Fitting a nanobody to an anti-sigma factor antagonist

How do you grip a surface made of a β-strand and a neighbouring helix, where small aliphatic side chains mingle with polar groups? Every polar group you cover gives up water and needs a partner in return. That is the problem posed by our target, an anti-sigma factor antagonist.

Here is the target sequence: MAEQPAPREQLTATVTVHATVAHLHLSGELDMDTVPDVEAAVRTAFLGHPRIIIIEASALSFCDCAGLGALLRASRRITDTGGVFHLENPSPRLVRLAALTGTSAALGLAAPLSPPRQEPRVDAPAIGAGR

And here is the starting nanobody: EVQLVESGGGLVQPGGSLRLSCAASGRAFDLPALGWFRQAPGKGRELVASISRSGRVMYYPDSVEGRFTISRDNAKRMVYLQMNSLRAEDTAVYYCAAGSGMRYPDSYYYWGQGTQVTVSS

Predicted complex (target, then binder):
């Protein structure tokens, strides 16, 4: 029988797939005790050979470094196949944790839709101008 | 000695709701995946929901668009499918199944006999 963790530490993961995009909706707390559930959800998504993994984190109330590790492993797995990883609606704490650990880009937090740019020809600024 | 017995099917109006139940005996309940499949006339079987042994990982295809919810009750050894906002295209025989993987029929070893769901005015 499946074991139930303490109520505040439960995590649920719902996997839905459309075409080559797999969405994983995480709810609850992601920590060492719940990492196995995220990894099972990732395995379920990968059964369909996705090109894009999206983890929806709007209901993710807690994530520590063990949880961050699980997200990074999911990102590594899809990018190793040439695919793309996105983390959507992370809490401010999770964004800060990714920034502090230097992992923001691996989680797809840096501008996933870059606008076209036209670079003007400019001389380098000689001094700082305002504050 | 493994049995999966579905119940709760019936006739329902479009927009209505229905809850299917599956009593799972023997080792079927403890397999890595429990799922609900449906088969409309002239079509193949389609997974509509699955749930892991822990009850914490669920899978749904995009065709159900958030209208269905799978759950399990470990004490009663029951699996449920809550179906909301039903449409005519949900008309099918619904099967409870148990197996080793969450997504594809080939991973499911045990099957119930099915319960008919008909969505019609």
């Amino acid at each position: 029988m499946a074991e139930q963790p303490a109520p505040r530490e439960q995590l649920t993961a719902t996997v839905t797939v459309h075409a080559t995009v797999a969405h994983l909706h995480l709810s609850g707390e992601l920590d060492m005790d719940t990492v196995p559930d995220v990894e099972a959800a990732v395995r379920t998504a990968f059964l369909g050979h996705p090109r894009i993994i999206i983890i929806e984190a709007s209901a993710l109330s807690f994530c520590d470094c063990a949880g961050l590790g699980a997200l990074l492993r999911a990102s590594r797995r899809i990018t190793d196949t040439g695919g793309v990883f996105h983390l959507e609606n992370p809490s401010p704490r999770l964004v800060r944790l990714a920034a502090l650990t230097g992992t923001s880009a691996a989680l797809g937090l840096a501008a996933p839709l870059s606008p076209p740019r036209q670079e003007p020809r400019v001389d380098a600024p000689a001094i700082g101008a305002g504050r | 000695e493994v049995q999966l017995v579905e119940s709760g099917g019936g006739l329902v109006q479009p927009g209505g709701s229905l809850r299917l139940s599956c009593a799972a005996s023997g080792r079927a309940f403890d397999l890595p995946a429990l799922g609900w499949f449906r088969q409309a006339p002239g079509k193949g079987r389609e997974l509509v929901a699955s749930i892991s042994r822990s009850g914490r990982v669920m899978y749904y295809p995009d065709s159900v668009e958030g209208r269905f919810t799978i759950s399990r009750d470990n004490a009663k050894r029951m699996v449920y499918l809550q179906m909301n906002s039903l449409r005519a295209e949900d008309t099918a025989v619904y099967y409870c199944a148990a197996g080793s993987g969450m997504r594809y029929p080939d991973s499911y070893y045990y099957w119930g006999q099915g319960t008919q769901v008909t969505v019609s005015s």

Numbering runs sequentially along each chain, without an antibody scheme. All the structures and binding effects we discuss, however plausible, are computed and have not been measured.

At the outset, the binder's CDR2 and adjoining framework pair with the target's strand at Ala13 and Val15. CDR2 also touches the target's helix, and CDR3 meets that helix around Thr44 and Leu47. Each step makes substitutions in the best design so far, which we call the parent sequence.

1. Carrying p.Arg56Val and p.Arg103Gly, the binder is predicted to attach far less firmly. In the parent, CDR2's Arg56 forms a salt bridge with target Asp37, while CDR3's Arg103 hydrogen-bonds to the target backbone at Thr44 and Ala45. Neither new side chain can do such work, and no reliable complex emerges. We cannot divide the blame, and the parent stays.

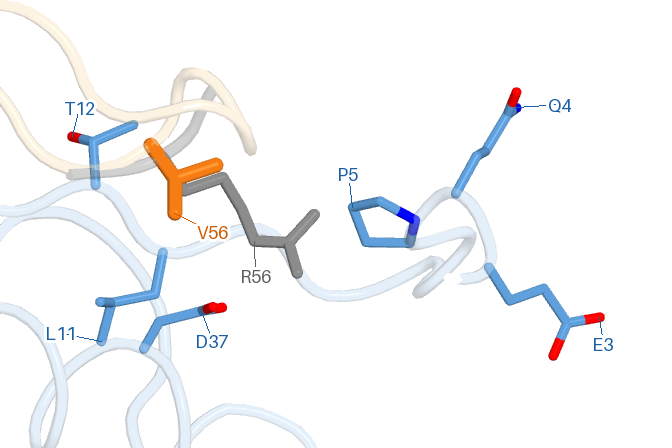
Position 56 with p.Arg56Val near target Leu11 and Asp37, with the old side chain in gray, the new one in orange and target residues in blue. Dashes in these pictures mark polar contacts in a single prediction; the description keeps to bonds found in a majority of the models.

2. In silico, p.Met58Thr with p.Tyr104Leu should lower affinity sharply. Binder Met58, in CDR2, pairs its backbone with target Ala13 and Val15, and Tyr104, in CDR3, rests on target Leu47. The variant's placement is uncertain. Threonine and leucine could in principle make those contacts, so the loss is unexplained. We keep neither.

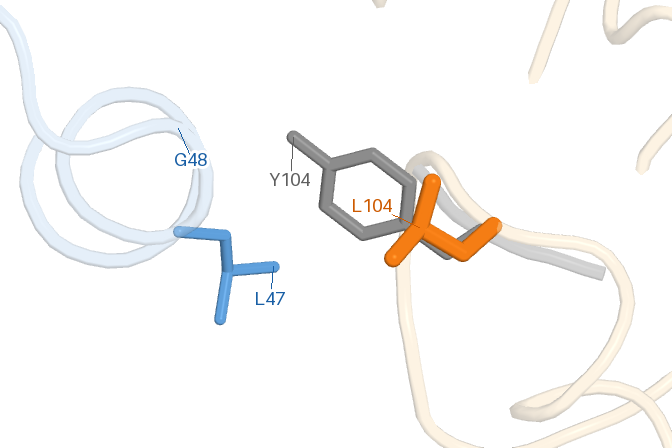
The p.Tyr104Leu substitution, overlaid on the parent's pose, beside target Leu47 and Gly48.

3. With p.Tyr59Phe, the binder is expected to bind more tightly. This CDR2 ring lies against target Val15, Val17 and Thr44 both before and after. Only the hydroxyl goes, so we infer that this largely nonpolar patch between strand and helix prefers a ring with no polar group to dehydrate. This becomes the parent sequence.

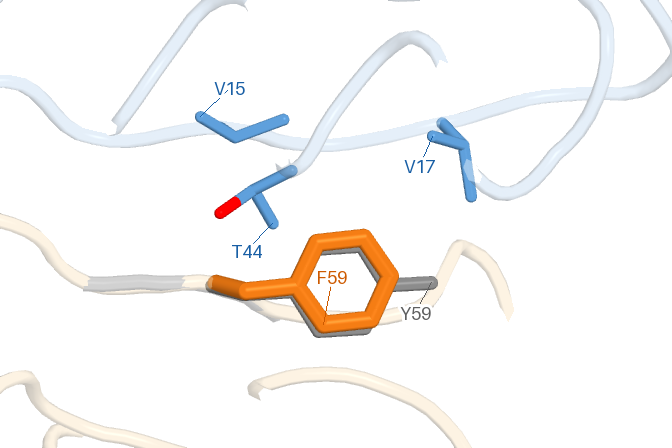
The p.Tyr59Phe substitution among target Val15, Val17 and Thr44.

4. The p.Arg103Phe change is predicted to hurt binding badly. The new ring touches target Leu47 and Gly48, but cannot replace arginine's hydrogen bonds to the backbone of Thr44 and Ala45. Binder Met102 also loses contact with target Thr44. Nonpolar packing seems a poor trade for those bonds, and we keep arginine.

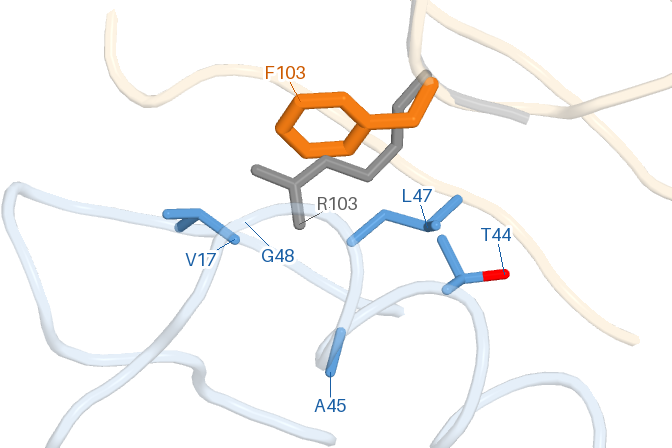
The p.Arg103Phe substitution near target Thr44, Ala45, Leu47 and Gly48.

5. Following p.Met102Leu and p.Pro105Arg, both in CDR3, the target should be bound less well than by the parent sequence. Leucine only grazes target Thr44, where methionine sat snugly, though binder Met58 gains contact with target Thr14. Binder position 105 makes no lasting contact either way. Losing proline might loosen the loop, but the effects are inseparable here. The parent stands.

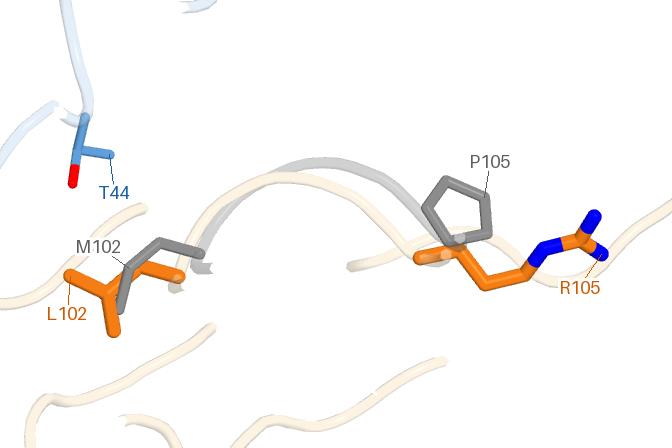
The p.Met102Leu and p.Pro105Arg substitutions, with target Thr44.

6. Under p.Arg56Lys with p.Arg103Glu, the modelled interaction is strongly disfavoured. Lysine preserves the salt bridge to target Asp37 but loses packing against Gln10 and Leu11. Glutamate still lies on target Thr44 and Leu47, yet has no hydrogen to offer backbone carbonyls, and binder Met102 leaves Thr44. Either substitution could contribute, and both are dropped.

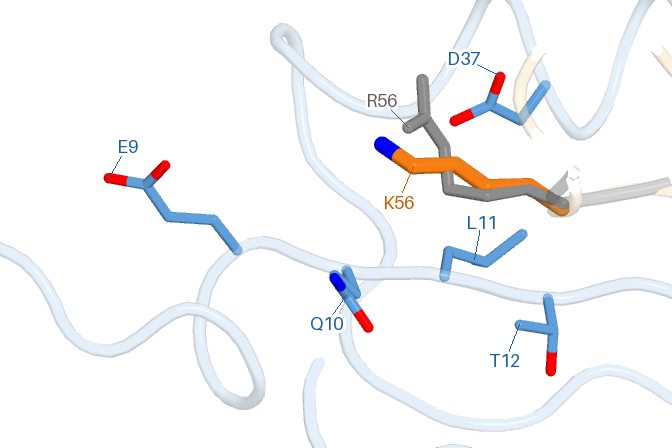
The p.Arg56Lys substitution near target Gln10, Leu11 and Asp37.

7. Carrying p.Arg56Asn and p.Arg103Leu, the binder is predicted to attach less firmly. Asparagine trades the salt bridge with target Asp37 for a hydrogen bond, while leucine keeps only the contact with target Leu47. Along the strand, target Thr16 passes from binder Tyr60 to Phe59, and binder Asp62 loses a backbone bond to target Val17. With no single cause isolated, we retain the parent.

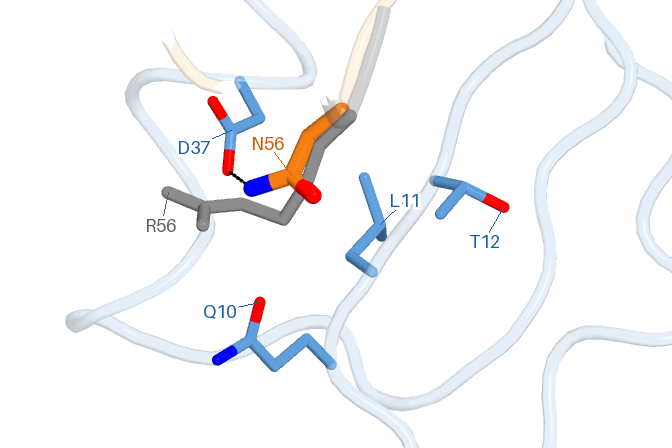
The p.Arg56Asn substitution beside target Gln10, Leu11 and Asp37.

8. In silico, p.Arg56Met with p.Phe59Gln should lower affinity greatly. Methionine cannot form a salt bridge with target Asp37, and glutamine puts a polar amide where a ring covered target Val15 and Val17. Both are plausible liabilities, but there is no trustworthy arrangement of the two proteins to inspect. Neither is kept.

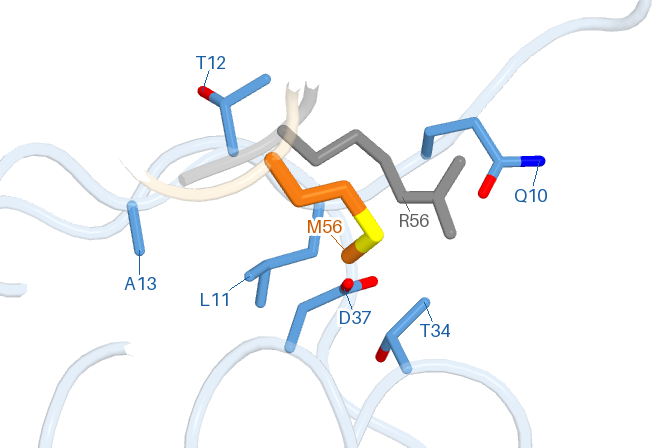
The p.Arg56Met substitution, overlaid on the parent's pose, near target Leu11, Ala13 and Asp37.

9. With p.Arg103Leu alone, the binder is expected to bind less tightly. Leucine touches target Leu47 but gives up the packing on Thr44 and the bonds to the helix backbone. This could account for the decline in step 7. As with phenylalanine, the missing feature appears to be a long hydrogen-bond donor, so arginine stays.

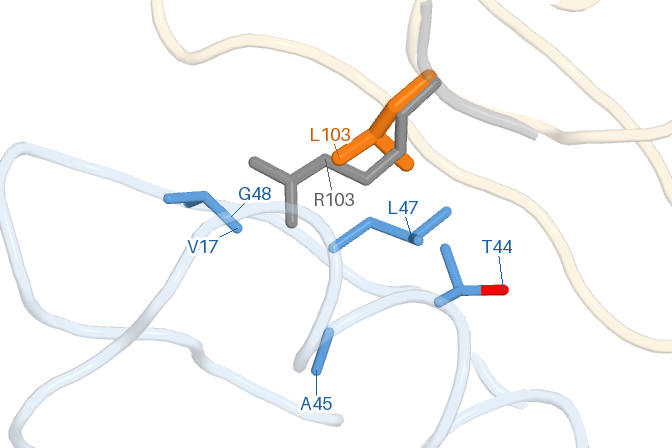
The p.Arg103Leu substitution near target Thr44, Ala45 and Leu47.

10. The p.Arg56Thr change is predicted to hurt binding. The backbone bond to target Ala13 survives, and threonine hydrogen-bonds to Asp37. However, the salt bridge and the packing on target Gln10 and Leu11 disappear. This short side chain apparently replaces too little of what arginine does, and the parent is unchanged.

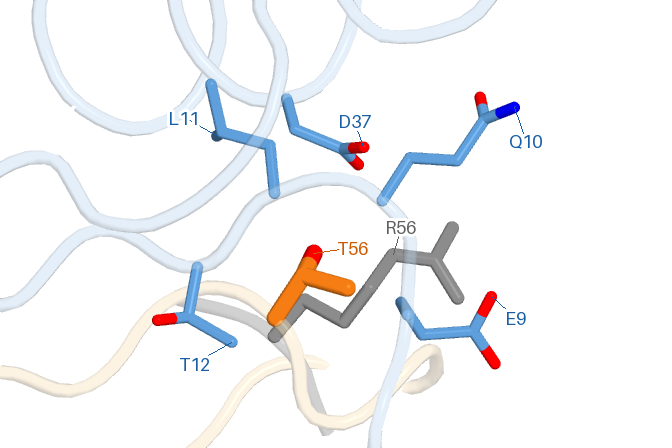
The p.Arg56Thr substitution near target Gln10, Leu11 and Asp37.

11. Following p.Tyr108Phe, the target should be bound about as well as by the parent sequence. Neither ring at this CDR3 position touches the target consistently, so the hydroxyl presumably has little to contribute at the interface. We leave the parent as it is.

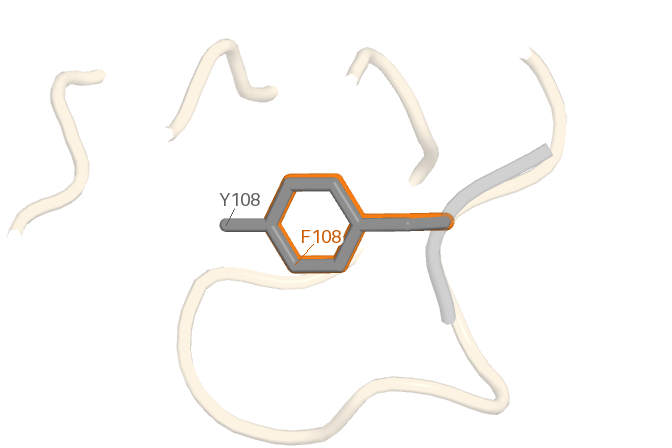
The p.Tyr108Phe substitution, with no target residue close enough to draw.

12. Under p.Tyr104Leu with p.Tyr108Phe, the modelled interaction is favoured. Leucine still rests against target Leu47, though tyrosine's hydrogen bond to that residue's backbone is lost. Binder position 108 remains out of contact. Since its substitution was neutral alone, Leu104 is the likelier contributor, perhaps through a better aliphatic fit. That also casts suspicion on p.Met58Thr in step 2, although the parent differed. Both substitutions enter the parent sequence.

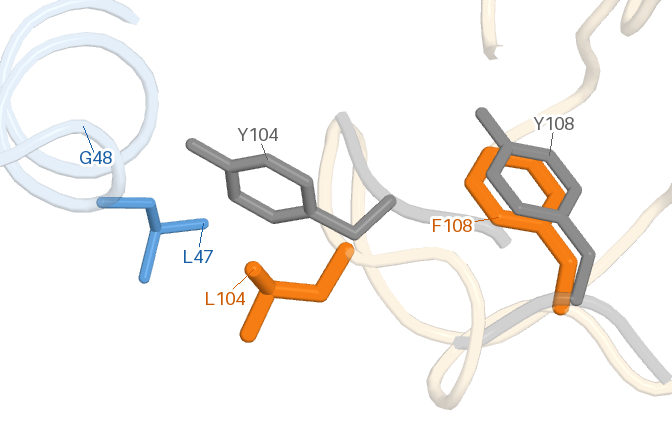
The p.Tyr104Leu and p.Tyr108Phe substitutions, with target Leu47 and Gly48.

13. Carrying p.Phe59Ile and p.Leu104Ser, the binder is predicted to attach much less firmly. Isoleucine meets the same target residues as the ring, but serine no longer holds target Leu47. Binder Arg103 loses its bond to target Thr44, and framework contacts shift around target Thr16 and Val17. A weakened CDR3 grip is plausible, though isoleucine may also fill its patch poorly. We discard both.

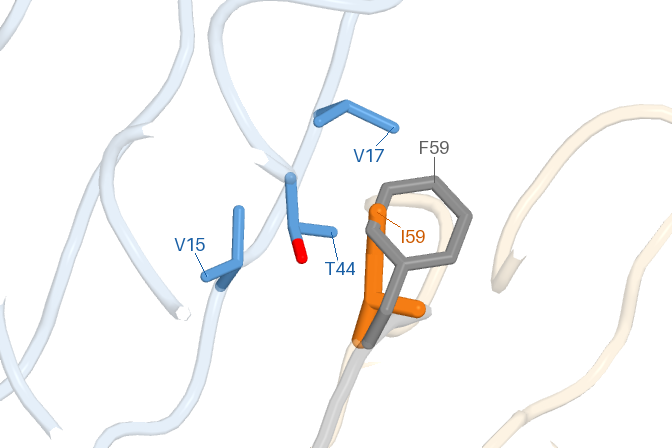
The p.Phe59Ile substitution among target Val15, Val17 and Thr44.

14. In silico, p.Ser54Lys with p.Val57Ser should reduce affinity severely. In the parent's CDR2, Ser54 just brushes target Asp37, while Val57 sits against Asp37 and Ala41. The variant finds no dependable binding position. Lost nonpolar packing or crowding by lysine might be responsible, even with an acid nearby. The parent remains.

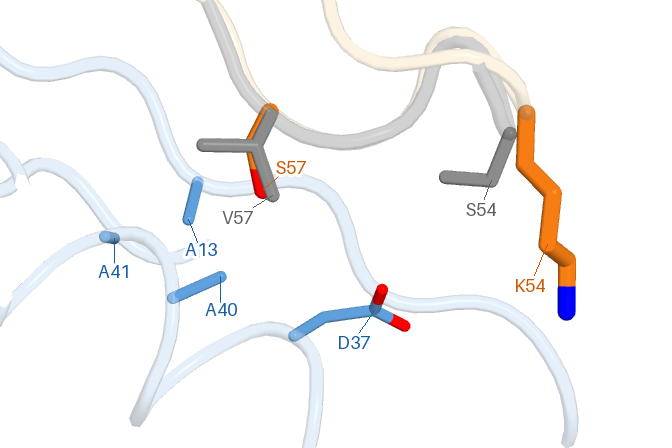
The p.Val57Ser and p.Ser54Lys substitutions, overlaid on the parent's pose, near target Asp37, Ala40 and Ala41.

15. With p.Arg56Gly and p.Met58Gln, the binder is expected to bind less tightly. Both positions keep their backbone bonds to the target's strand, but glycine has no side chain to meet target Leu11 or Asp37. Strand pairing alone seems insufficient, although glutamine's share is unknown. Neither goes forward.

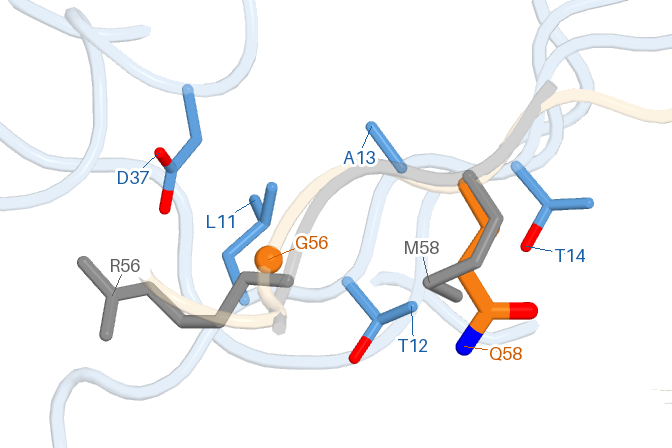
The p.Arg56Gly and p.Met58Gln substitutions along target Leu11, Ala13, Thr14 and Asp37.

16. Together, the p.Ser100Lys and p.Met102Leu changes are predicted to help binding. CDR3 position 100 has no persistent target contact before or after, and leucine again only skims target Thr44. The contacts do not explain the gain. Recall that the same leucine accompanied a decline in step 5, with a different partner and parent. We carry both forward without crediting either.

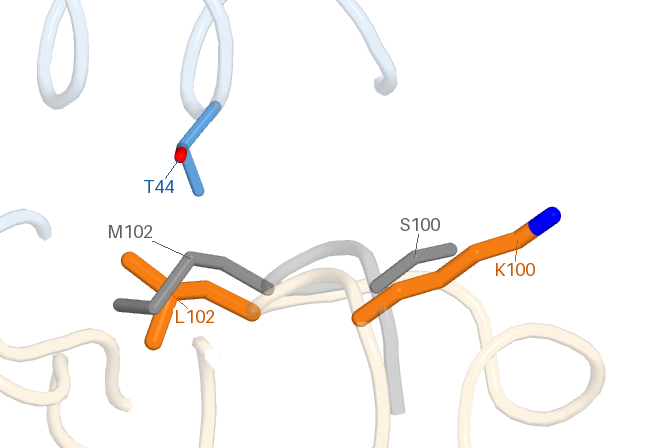
The p.Met102Leu and p.Ser100Lys substitutions, with target Thr44.

17. Following p.Leu102Phe, the target should be bound far worse than by the parent sequence. The ring packs more fully against target Thr44, but binder Leu104 loses its hold on target Leu47. We infer that a rigid, bulky group here displaces the loop in a way that leucine and methionine do not. Leucine stays.

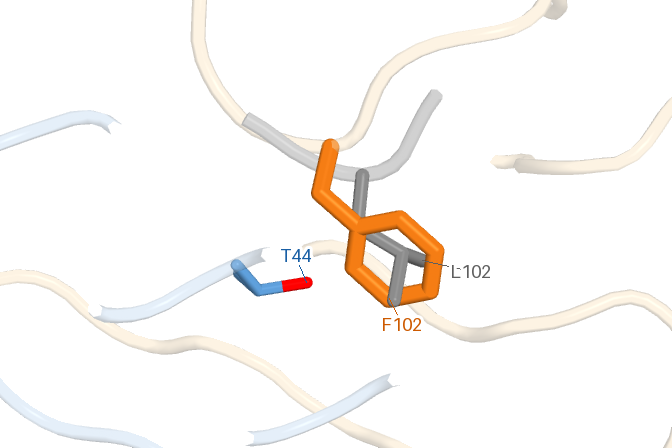
The p.Leu102Phe substitution beside target Thr44.

18. Under p.Arg56Asn, the modelled interaction is essentially unaffected. The salt bridge and the packing on target Leu11 go, but asparagine hydrogen-bonds to both target Gln10 and Asp37 and keeps the backbone bond to Ala13. That extra polar link may be why it is tolerated where threonine, in an earlier parent, was not. With no gain, we retain arginine.

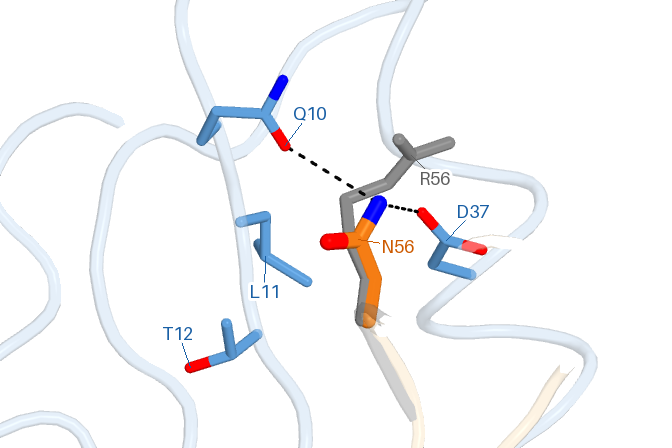
The p.Arg56Asn substitution near target Gln10, Leu11 and Asp37.

The best design overall is the one from step 16, carrying p.Tyr59Phe, p.Ser100Lys, p.Met102Leu, p.Tyr104Leu and p.Tyr108Phe. It is predicted to bind far better than the starting nanobody, with a confidently modelled interface.

Here is its sequence: EVQLVESGGGLVQPGGSLRLSCAASGRAFDLPALGWFRQAPGKGRELVASISRSGRVMFYPDSVEGRFTISRDNAKRMVYLQMNSLRAEDTAVYYCAAGKGLRLPDSFYYWGQGTQVTVSS

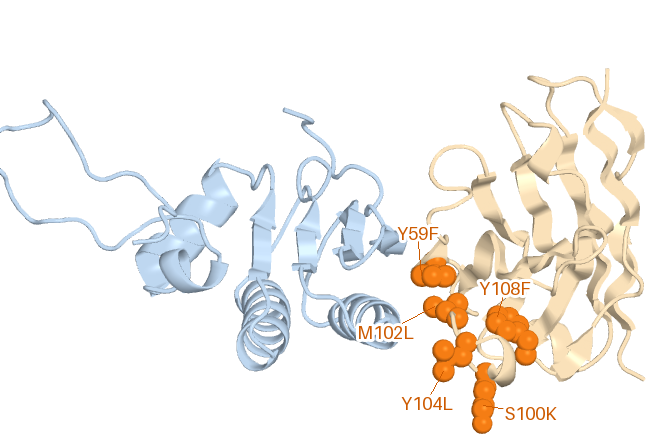
The whole final complex, with the target in pale blue, the binder in pale orange and side chains that differ from the start as orange spheres.

So what does this target want? The predictions favour a binder that pairs its backbone with the target's strand through positions 56, 58 and 60, with framework Tyr60 and Asp62 lying against target Thr14, Thr16 and His18. Binder position 56 does best with a polar side chain that engages target Asp37 and the adjacent loop, either arginine or asparagine. Binder Val57 supplies compact nonpolar packing on the helix, though it is never varied alone, and Phe59 covers target Val15, Val17 and Thr44 without a hydroxyl.

In CDR3, the predictions favour Arg103 donating hydrogen bonds to the helix backbone, with Leu104 against target Leu47. They argue against nonpolar replacements at binder position 103, threonine at 56 and a bulky ring at 102. Less certainly, because the evidence comes from paired substitutions, they discourage small polar residues at 57 and 104, glutamine or isoleucine at 59, and replacing Met58.